# Substitutions in a minibinder against a PaaI family thioesterase

A loop proline, surrounded by nonpolar side chains from the binder, was the most distinctive residue of this site on a PaaI family thioesterase from Henriciella sp. All structures and effects on binding described here were computed predictions, and none was measured.

Target sequence: MTWGTEMLENMKRGTHPVPPVTRTLQLGLIDDWGDGWVRKTWTPKEELLQQDGTMFGGYIASLFDQIFAFAAMTVIHDDEAYRTSNLNISFLSLSRRESVTLEANVVSRSRRLITIEGKMIGPDGTVRSIATAQQITTRRDPAP

Starting 82-residue minibinder: SKDGFTNEDIKRVIATIKRMLAEGKSYREIGAYLYNDPIAKKVVLSAFPMSEKHFRVLYEWFGAFDSEYVIEQLEKYLAERQ

Predicted complex (target, then binder):
Amino acid sequence: MTWGTEMLENMKRGTHPVPPVTRTLQLGLIDDWGDGWVRKTWTPKEELLQQDGTMFGGYIASLFDQIFAFAAMTVIHDDEAYRTSNLNISFLSLSRRESVTLEANVVSRSRRLITIEGKMIGPDGTVRSIATAQQITTRRDPAP
Amino acid sequence: SKDGFTNEDIKRVIATIKRMLAEGKSYREIGAYLYNDPIAKKVVLSAFPMSEKHFRVLYEWFGAFDSEYVIEQLEKYLAERQ
């Protein structure tokens, strides 16, 4: 296992140490992962909703930013780190207090660039939002 | 079998994190204690659990744990051992 796939497996098992931002923003981690993909279900607590009962678009963006970072972990090498260079989102329909499924899939990986797409799906199967991102990799000393 | 630390060691690690928080230490400073102290490191590696490779990446590349979350997990781990 690479450092990325070990972290993902620990997230799936519930043993990964939660980063401060993840806990502060109530993002959760993941339900499942594989080569080039991650998936999670997520339900907003009422305190995360706008006054009209809909999800804040910036919060939806934070969910995509997180799962795209996790999807990149499925395909990076042990001597690599990475950073998000862009995140693009289209909000297709309103999301309310409901359980949603977020999916991210690696579309391609070149030498230094990982391109990822994702969607947020409502409980009725409707795609609420779609997103894309690119991650830039850099080489580092291998983990021990 | 033996993990190279006692239940009292776990209690001391928890107390140290709490004291550092009360002194206003950052999550990064507390993470440095957890990674660099030989006993604290063994406790953390066993309690989550995680490999040393995983812990090193967390410490060196991501910089910090949520120290309150670490306290919660260590308290749970200690209770399970008793």

That proline, target Pro17, lay against binder Phe48, Met50, Leu58, Phe65 and Tyr69. The binder's fourth helix rested on a target helix bearing Trp3, Glu6, Met7 and Asn10. Each variant changed one residue of the running best, initially the starting design.

## Phe65Leu

Phe65Leu likely disfavored complex formation. In a binder loop, Phe65 had rested against target Pro17, and with leucine the binder could not be placed reliably. The smaller, branched side chain may have been a poor replacement for a flat aromatic face against the proline.

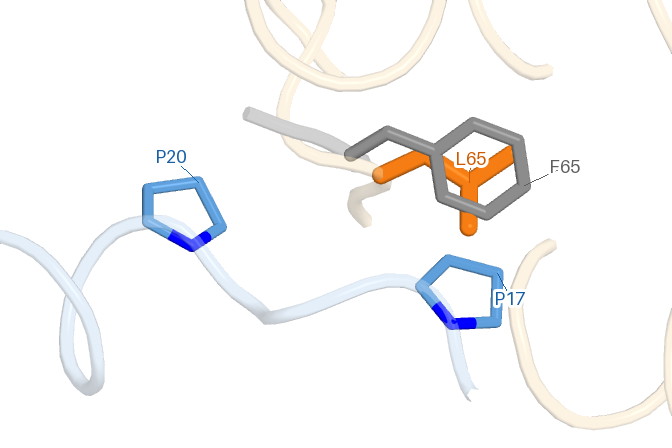
Phe65Leu, with the old side chain in gray, the new one in orange, and target Pro17 and Pro20 in blue. These views use one predicted model apiece and draw its polar contacts as dashes; a bond that most other predictions lack is treated as absent in the text.

## Trp61Arg

With Trp61Arg in the fourth helix, predicted binding stayed about the same. Tryptophan had touched target Trp3, Glu80, Ala81 and Arg140, whereas arginine lay against target Tyr82 and hydrogen-bonded to its backbone. Neighboring contacts shifted too, and gains may have offset losses. Tryptophan was retained.

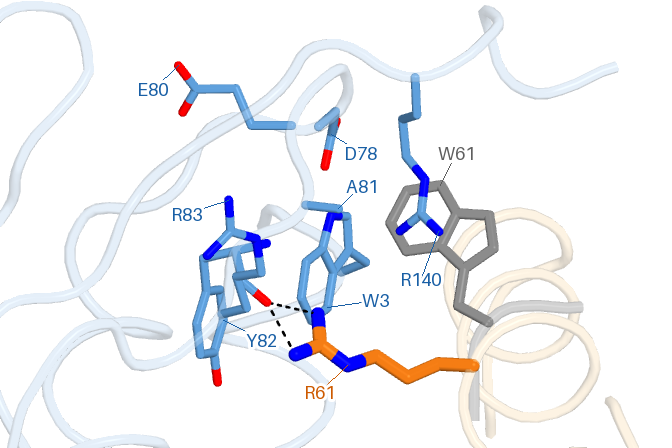
Trp61Arg among target Trp3, Glu80, Ala81, Tyr82 and Arg140.

## Met50Trp

Judged against the running best, the Met50Trp variant's modelled hold was neither firmer nor looser. This loop position still covered target Pro17 and gained a hydrogen bond to the backbone of target Thr15. Binder Phe48 came away from the proline, however, among other losses that may have cancelled the gain.

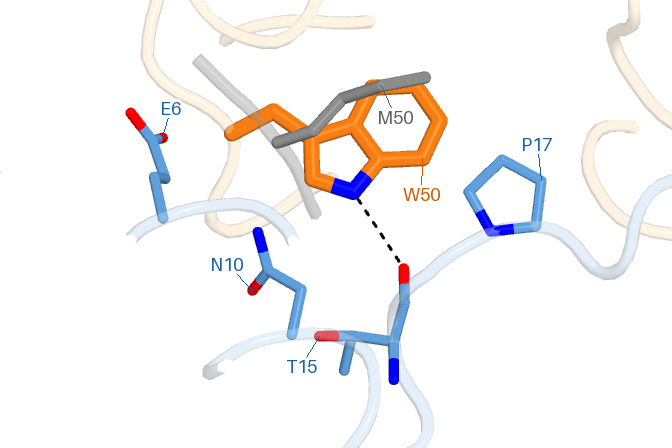
Met50Trp beside target Thr15 and Pro17.

## Glu68Phe

The model suggested that Glu68Phe left affinity about where it was. Both side chains, on the fifth helix, only grazed target Arg23, so the ring apparently had little surface to bury.

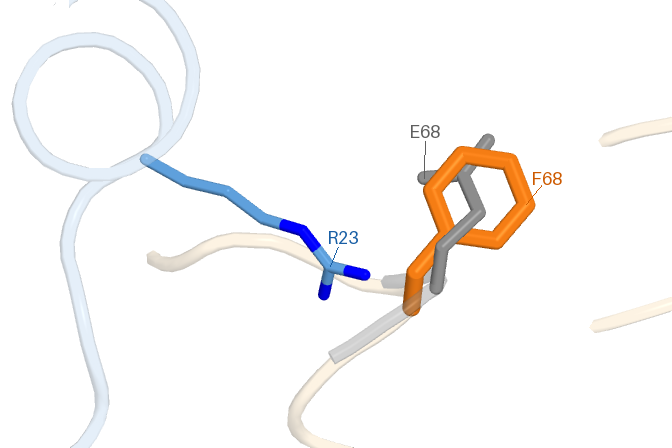
Glu68Phe near target Arg23.

## Arg56Met

Arg56Met likely left complex formation unaffected. This fourth-helix position shifted its contact from target Pro144 to Pro142. Both lay in the target's tail, where a nonpolar chain seemed to serve as well as a charged one.

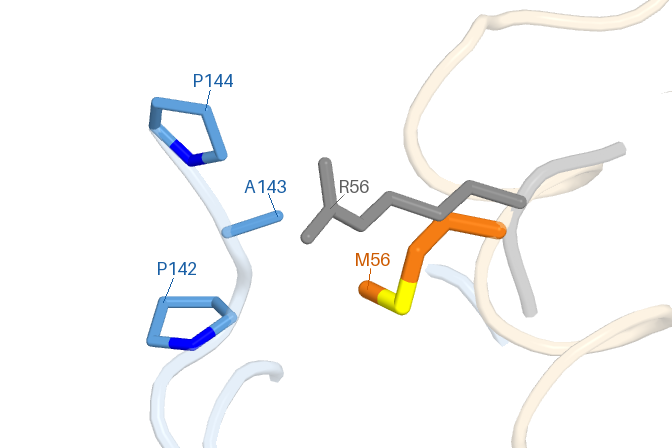
Arg56Met alongside target Pro142, Ala143 and Pro144.

## Phe48Lys

With Phe48Lys, predicted binding went down. Phe48, on the third helix, had leaned on target Pro17, and the lysine variant yielded no dependable arrangement of the complex. A flexible, charged side chain was probably ill suited to this nonpolar cluster.

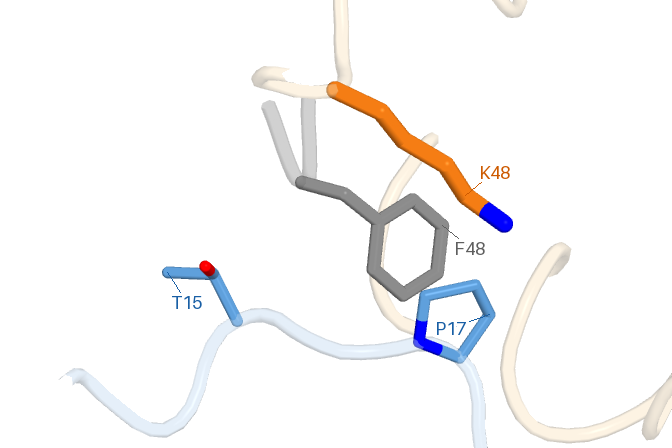
Phe48Lys with target Thr15 and Pro17.

## Phe62Tyr

The Phe62Tyr variant's computed hold was about as firm as that of the running best. On the fourth helix, phenylalanine had touched target Trp3 and Met7, while tyrosine kept only Trp3. The added hydroxyl was tolerated but found no hydrogen-bond partner on the target.

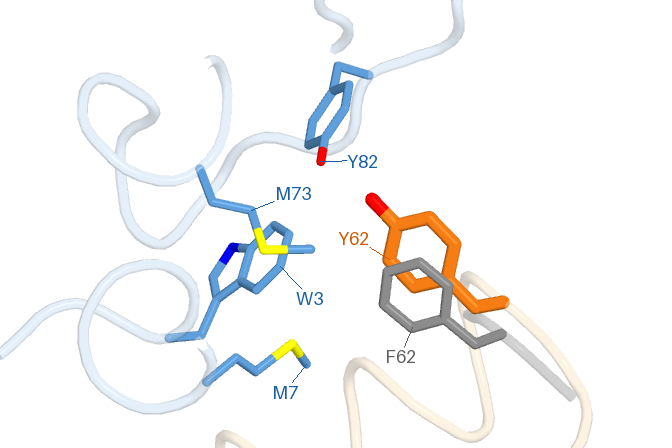
Phe62Tyr near target Trp3, Met7, Met73 and Tyr82.

## Tyr69Gln

The model suggested that Tyr69Gln raised affinity, and this variant replaced the starting design as the running best. Tyrosine, on the fifth helix, had lain against target Pro17 and Val18. Glutamine stayed against Pro17, reached target Arg23, and hydrogen-bonded to the backbone of target His16 and Val18. An amide can both donate and accept hydrogen bonds, which probably suited the backbone on either side of the proline.

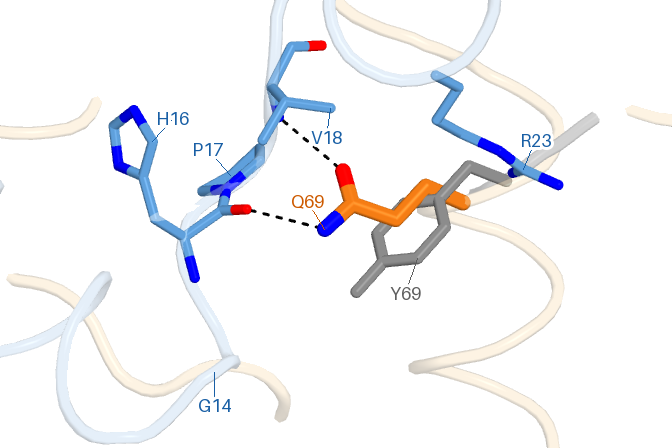
Tyr69Gln beside target His16, Pro17, Val18 and Arg23.

## Trp61Tyr

Trp61Tyr likely made little difference to complex formation. Tyrosine preserved the contact with target Trp3 and traded target Glu80 and Arg140 for Ala81 and a hydrogen bond to the Tyr82 backbone. As with arginine, a different large side chain seemed to find comparable contacts.

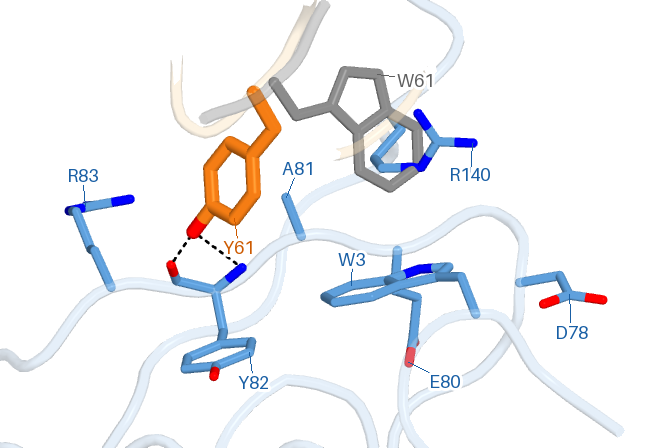
Trp61Tyr among target Trp3, Glu80, Ala81, Tyr82 and Arg140.

## Phe48Glu

With Phe48Glu, predicted binding fell sharply. In the running best, Phe48 touched target Thr15 and Pro17, and its backbone hydrogen-bonded to Thr15. The glutamate variant had no trustworthy bound position. Since both charges had fared poorly, loss of the nonpolar ring was a plausible common cause.

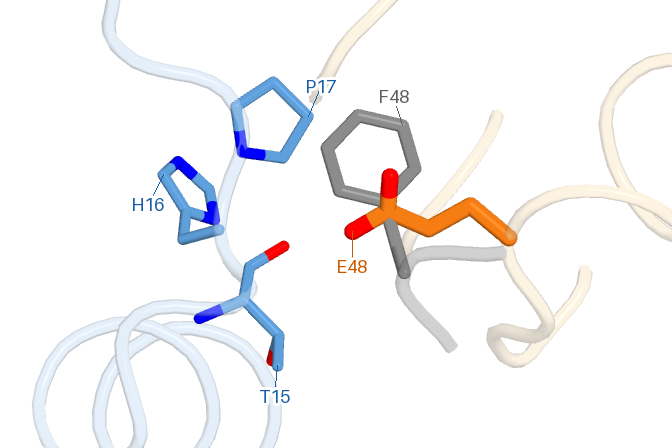
Phe48Glu with target Thr15, His16 and Pro17.

## Tyr27Ala

Against the running best, the Tyr27Ala variant's modelled grip was essentially unchanged. Tyrosine on the second helix had rested on target Pro20, which alanine scarcely reached. That contact apparently contributed little.

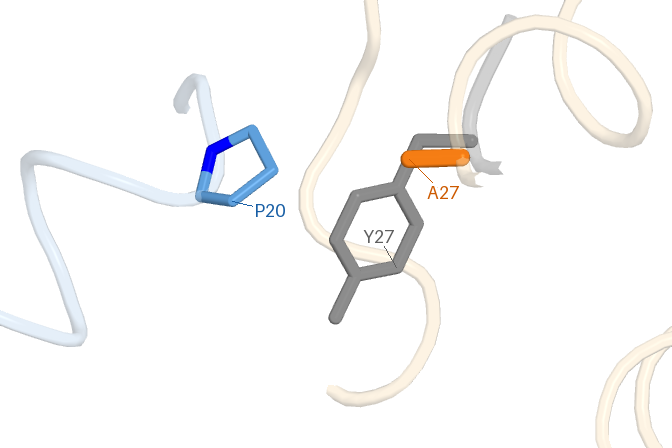
Tyr27Ala near target Pro20.

## Phe62Asn

Phe62Asn left computed affinity roughly where it was. Asparagine gave up the ring's contacts with target Trp3 and Met7 and made no lasting ones of its own. Changes elsewhere, including a new salt bridge from binder Glu60 to target Arg140, may have compensated, or the ring may have been dispensable.

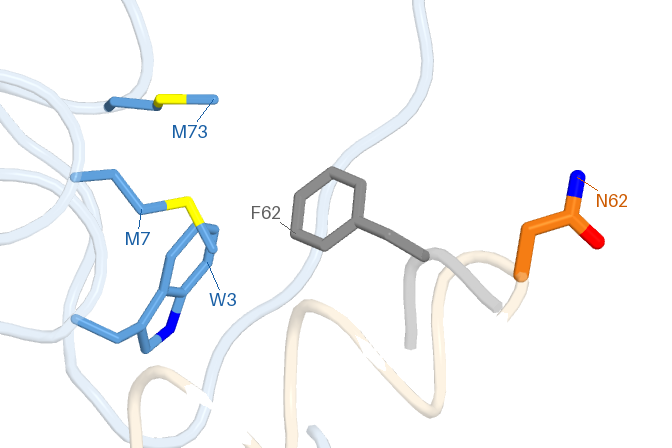
Phe62Asn with target Trp3, Met7 and Met73.

## Met50Asn

Met50Asn likely disfavored complex formation. Asparagine left target Pro17, and its backbone hydrogen-bonded to target Asn10. Binder Phe48, Pro49 and Ser51 lost backbone hydrogen bonds to the target, while binder Lys53 and His54 gained them with target Glu6. Given that tryptophan was tolerated, this loop probably needed a sizeable nonpolar side chain on the proline to stay seated.

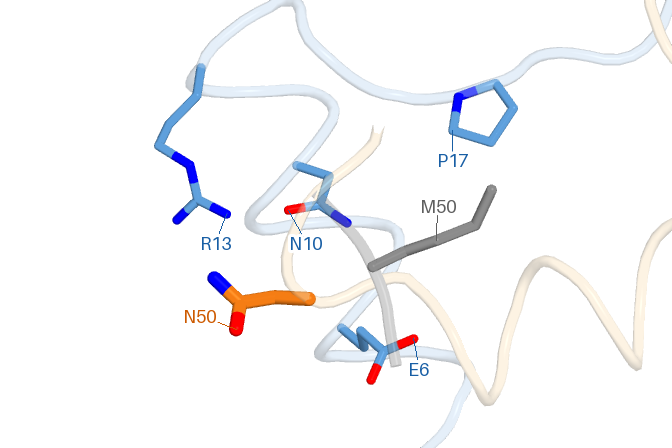
Met50Asn near target Glu6, Asn10, Arg13 and Pro17.

## Phe48His

With Phe48His, expected binding dropped. Phenylalanine had covered target Thr15 and Pro17, but the histidine complex was too uncertain for contacts to be assigned. Aromaticity alone seemed insufficient in a smaller, more polar ring.

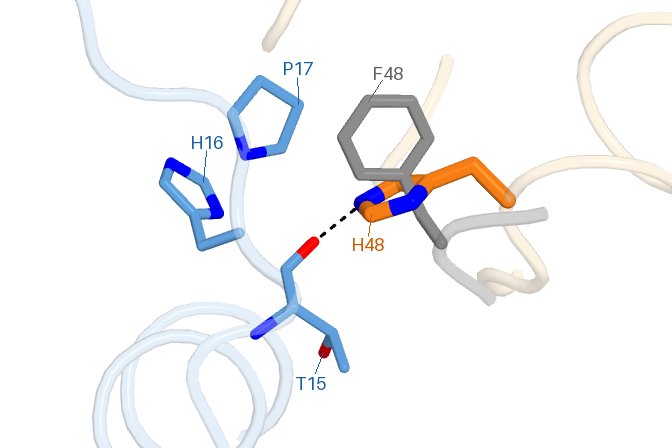
Phe48His with target Thr15, His16 and Pro17.

## Asp66Thr

Judged against the running best, the Asp66Thr variant's predicted hold was far looser. This loop aspartate had made a backbone-to-backbone hydrogen bond with target Val18, touched target Pro20 and formed a salt bridge with target Arg23. With threonine, no reliable placement emerged. Losing the charge, or adding a branch next to the backbone, may have unsettled the loop.

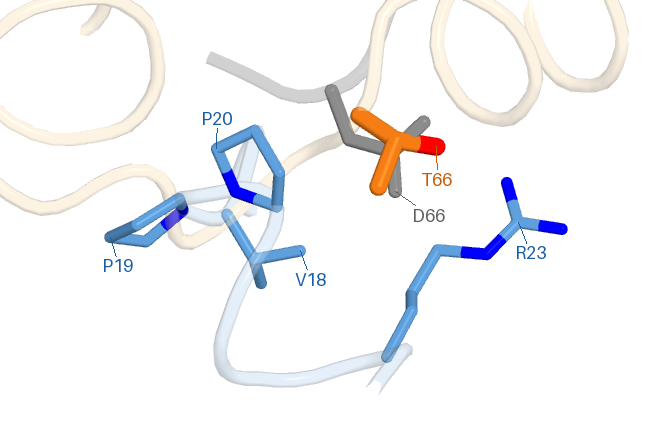
The Asp66Thr variant laid onto the earlier design's pose, with target Val18, Pro19, Pro20 and Arg23.

## Glu68Gln

The model suggested that Glu68Gln left affinity much as before. Like glutamate and phenylalanine, glutamine merely brushed target Arg23, so the negative charge here appeared unimportant.

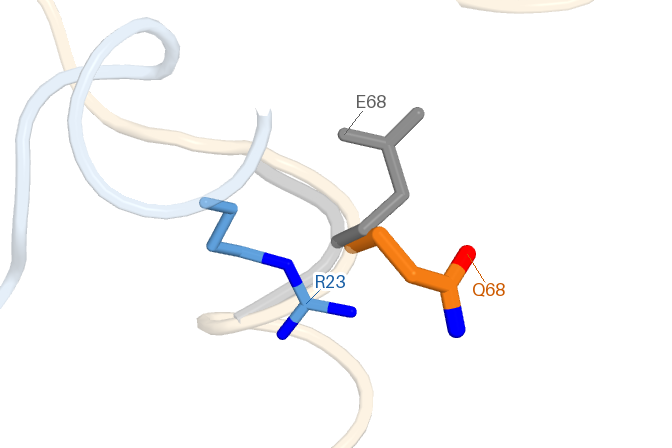
Glu68Gln near target Arg23.

## His54Tyr

His54Tyr likely favored complex formation, and it joined Tyr69Gln in the running best. Histidine, on the fourth helix, had lain against target Glu6, Met7 and Asn10 and hydrogen-bonded to Glu6, Asn10 and His16. Tyrosine kept only the His16 hydrogen bond but extended the packing to that residue. Fuller filling of the space between the target's helix and loop may have outweighed the lost polar contacts.

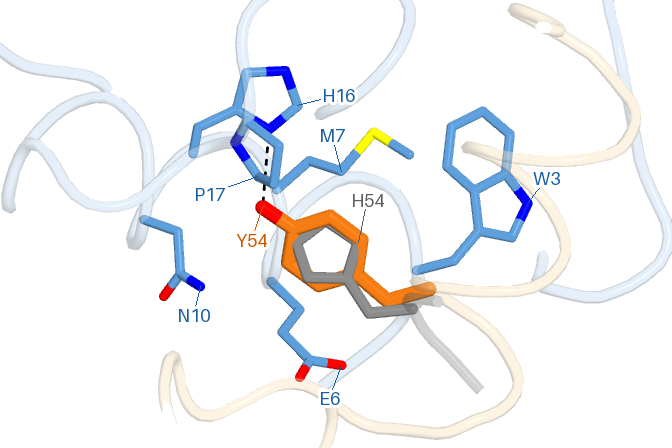
His54Tyr among target Glu6, Met7, Asn10 and His16.

## Tyr54Trp

With Tyr54Trp, predicted binding went down steeply. Tryptophan touched the same target residues plus Pro17 but lost the hydrogen bond to target His16. Binder Pro49 also lost its backbone hydrogen bond to target Asn10, and binder Val57 left target Met7. The bulkier ring probably displaced its neighbors while missing a bond that both histidine and tyrosine had made.

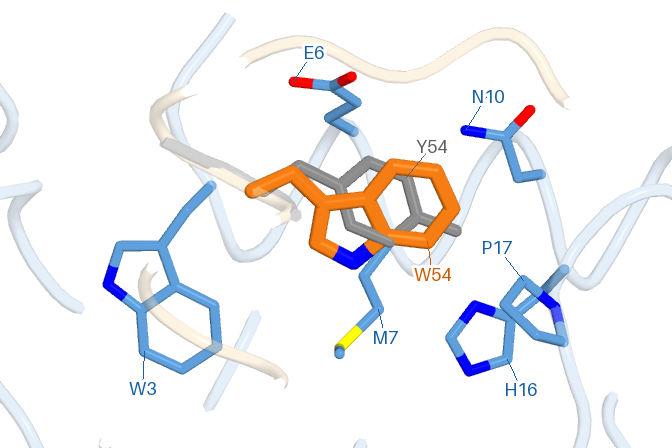
Tyr54Trp among target Glu6, Met7, Asn10, His16 and Pro17.

## Pro49Asp

The model suggested that Pro49Asp left affinity higher than before, and it was carried forward. Aspartate kept this loop position's backbone hydrogen bond to target Asn10 and added a salt bridge with target Arg13. Binder Phe48 gained a backbone hydrogen bond to target Asn10 and contact with target His16, while binder Tyr54 reached target Pro17. The charge pair probably helped, and removing proline's rigidity may have let the loop settle closer.

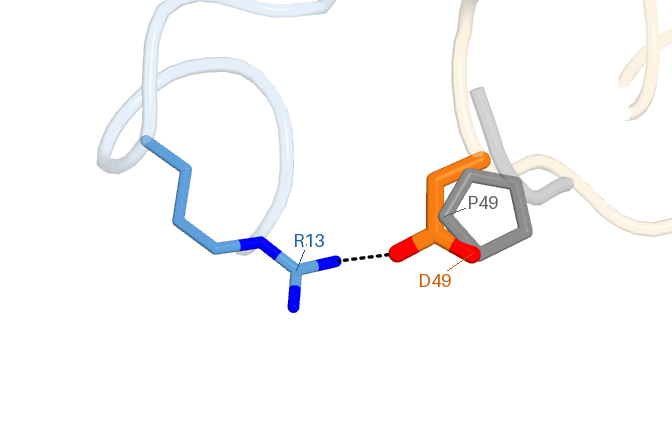
Pro49Asp beside target Arg13.

## Tyr69Gln, His54Tyr and Pro49Asp together

The best design overall carried these three substitutions. Its predicted binding was far better than that of the starting design, and its interface was modelled with confidence.

Final sequence: SKDGFTNEDIKRVIATIKRMLAEGKSYREIGAYLYNDPIAKKVVLSAFDMSEKYFRVLYEWFGAFDSEQVIEQLEKYLAERQ

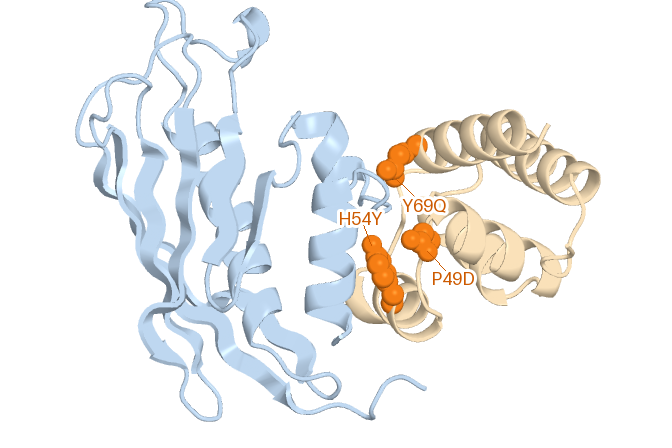
The whole final complex, with the target in pale blue, the binder in pale orange, and the Pro49Asp, His54Tyr and Tyr69Gln side chains as orange spheres.

## What the predictions favored

The predictions favored nonpolar cover around target Pro17, with phenylalanine at binder positions 48 and 65 and methionine or tryptophan at 50. Polar or charged residues at 48, asparagine at 50 and leucine at 65 were the choices to avoid. The variants at 48 and 65 lacked reliable structures, so those rings may also have mattered by supporting the binder's own shape.

Around that cluster, the predictions favored polar groups with specific partners: binder Gln69 for the backbone of target His16 and Val18, binder Asp49 for target Arg13, and binder Asp66, where threonine was very costly, for target Val18 and Arg23. Binder position 54 did best with tyrosine, which lay along the target helix while hydrogen-bonding to target His16, whereas tryptophan appeared too large.

Binder positions 27, 56, 61, 62 and 68 tolerated the substitutions tried without gaining from them. Predicted binding depended most on the positions facing the target from Asn10 to Arg23, with nonpolar side chains over the proline and matched hydrogen bonds and charges on either side.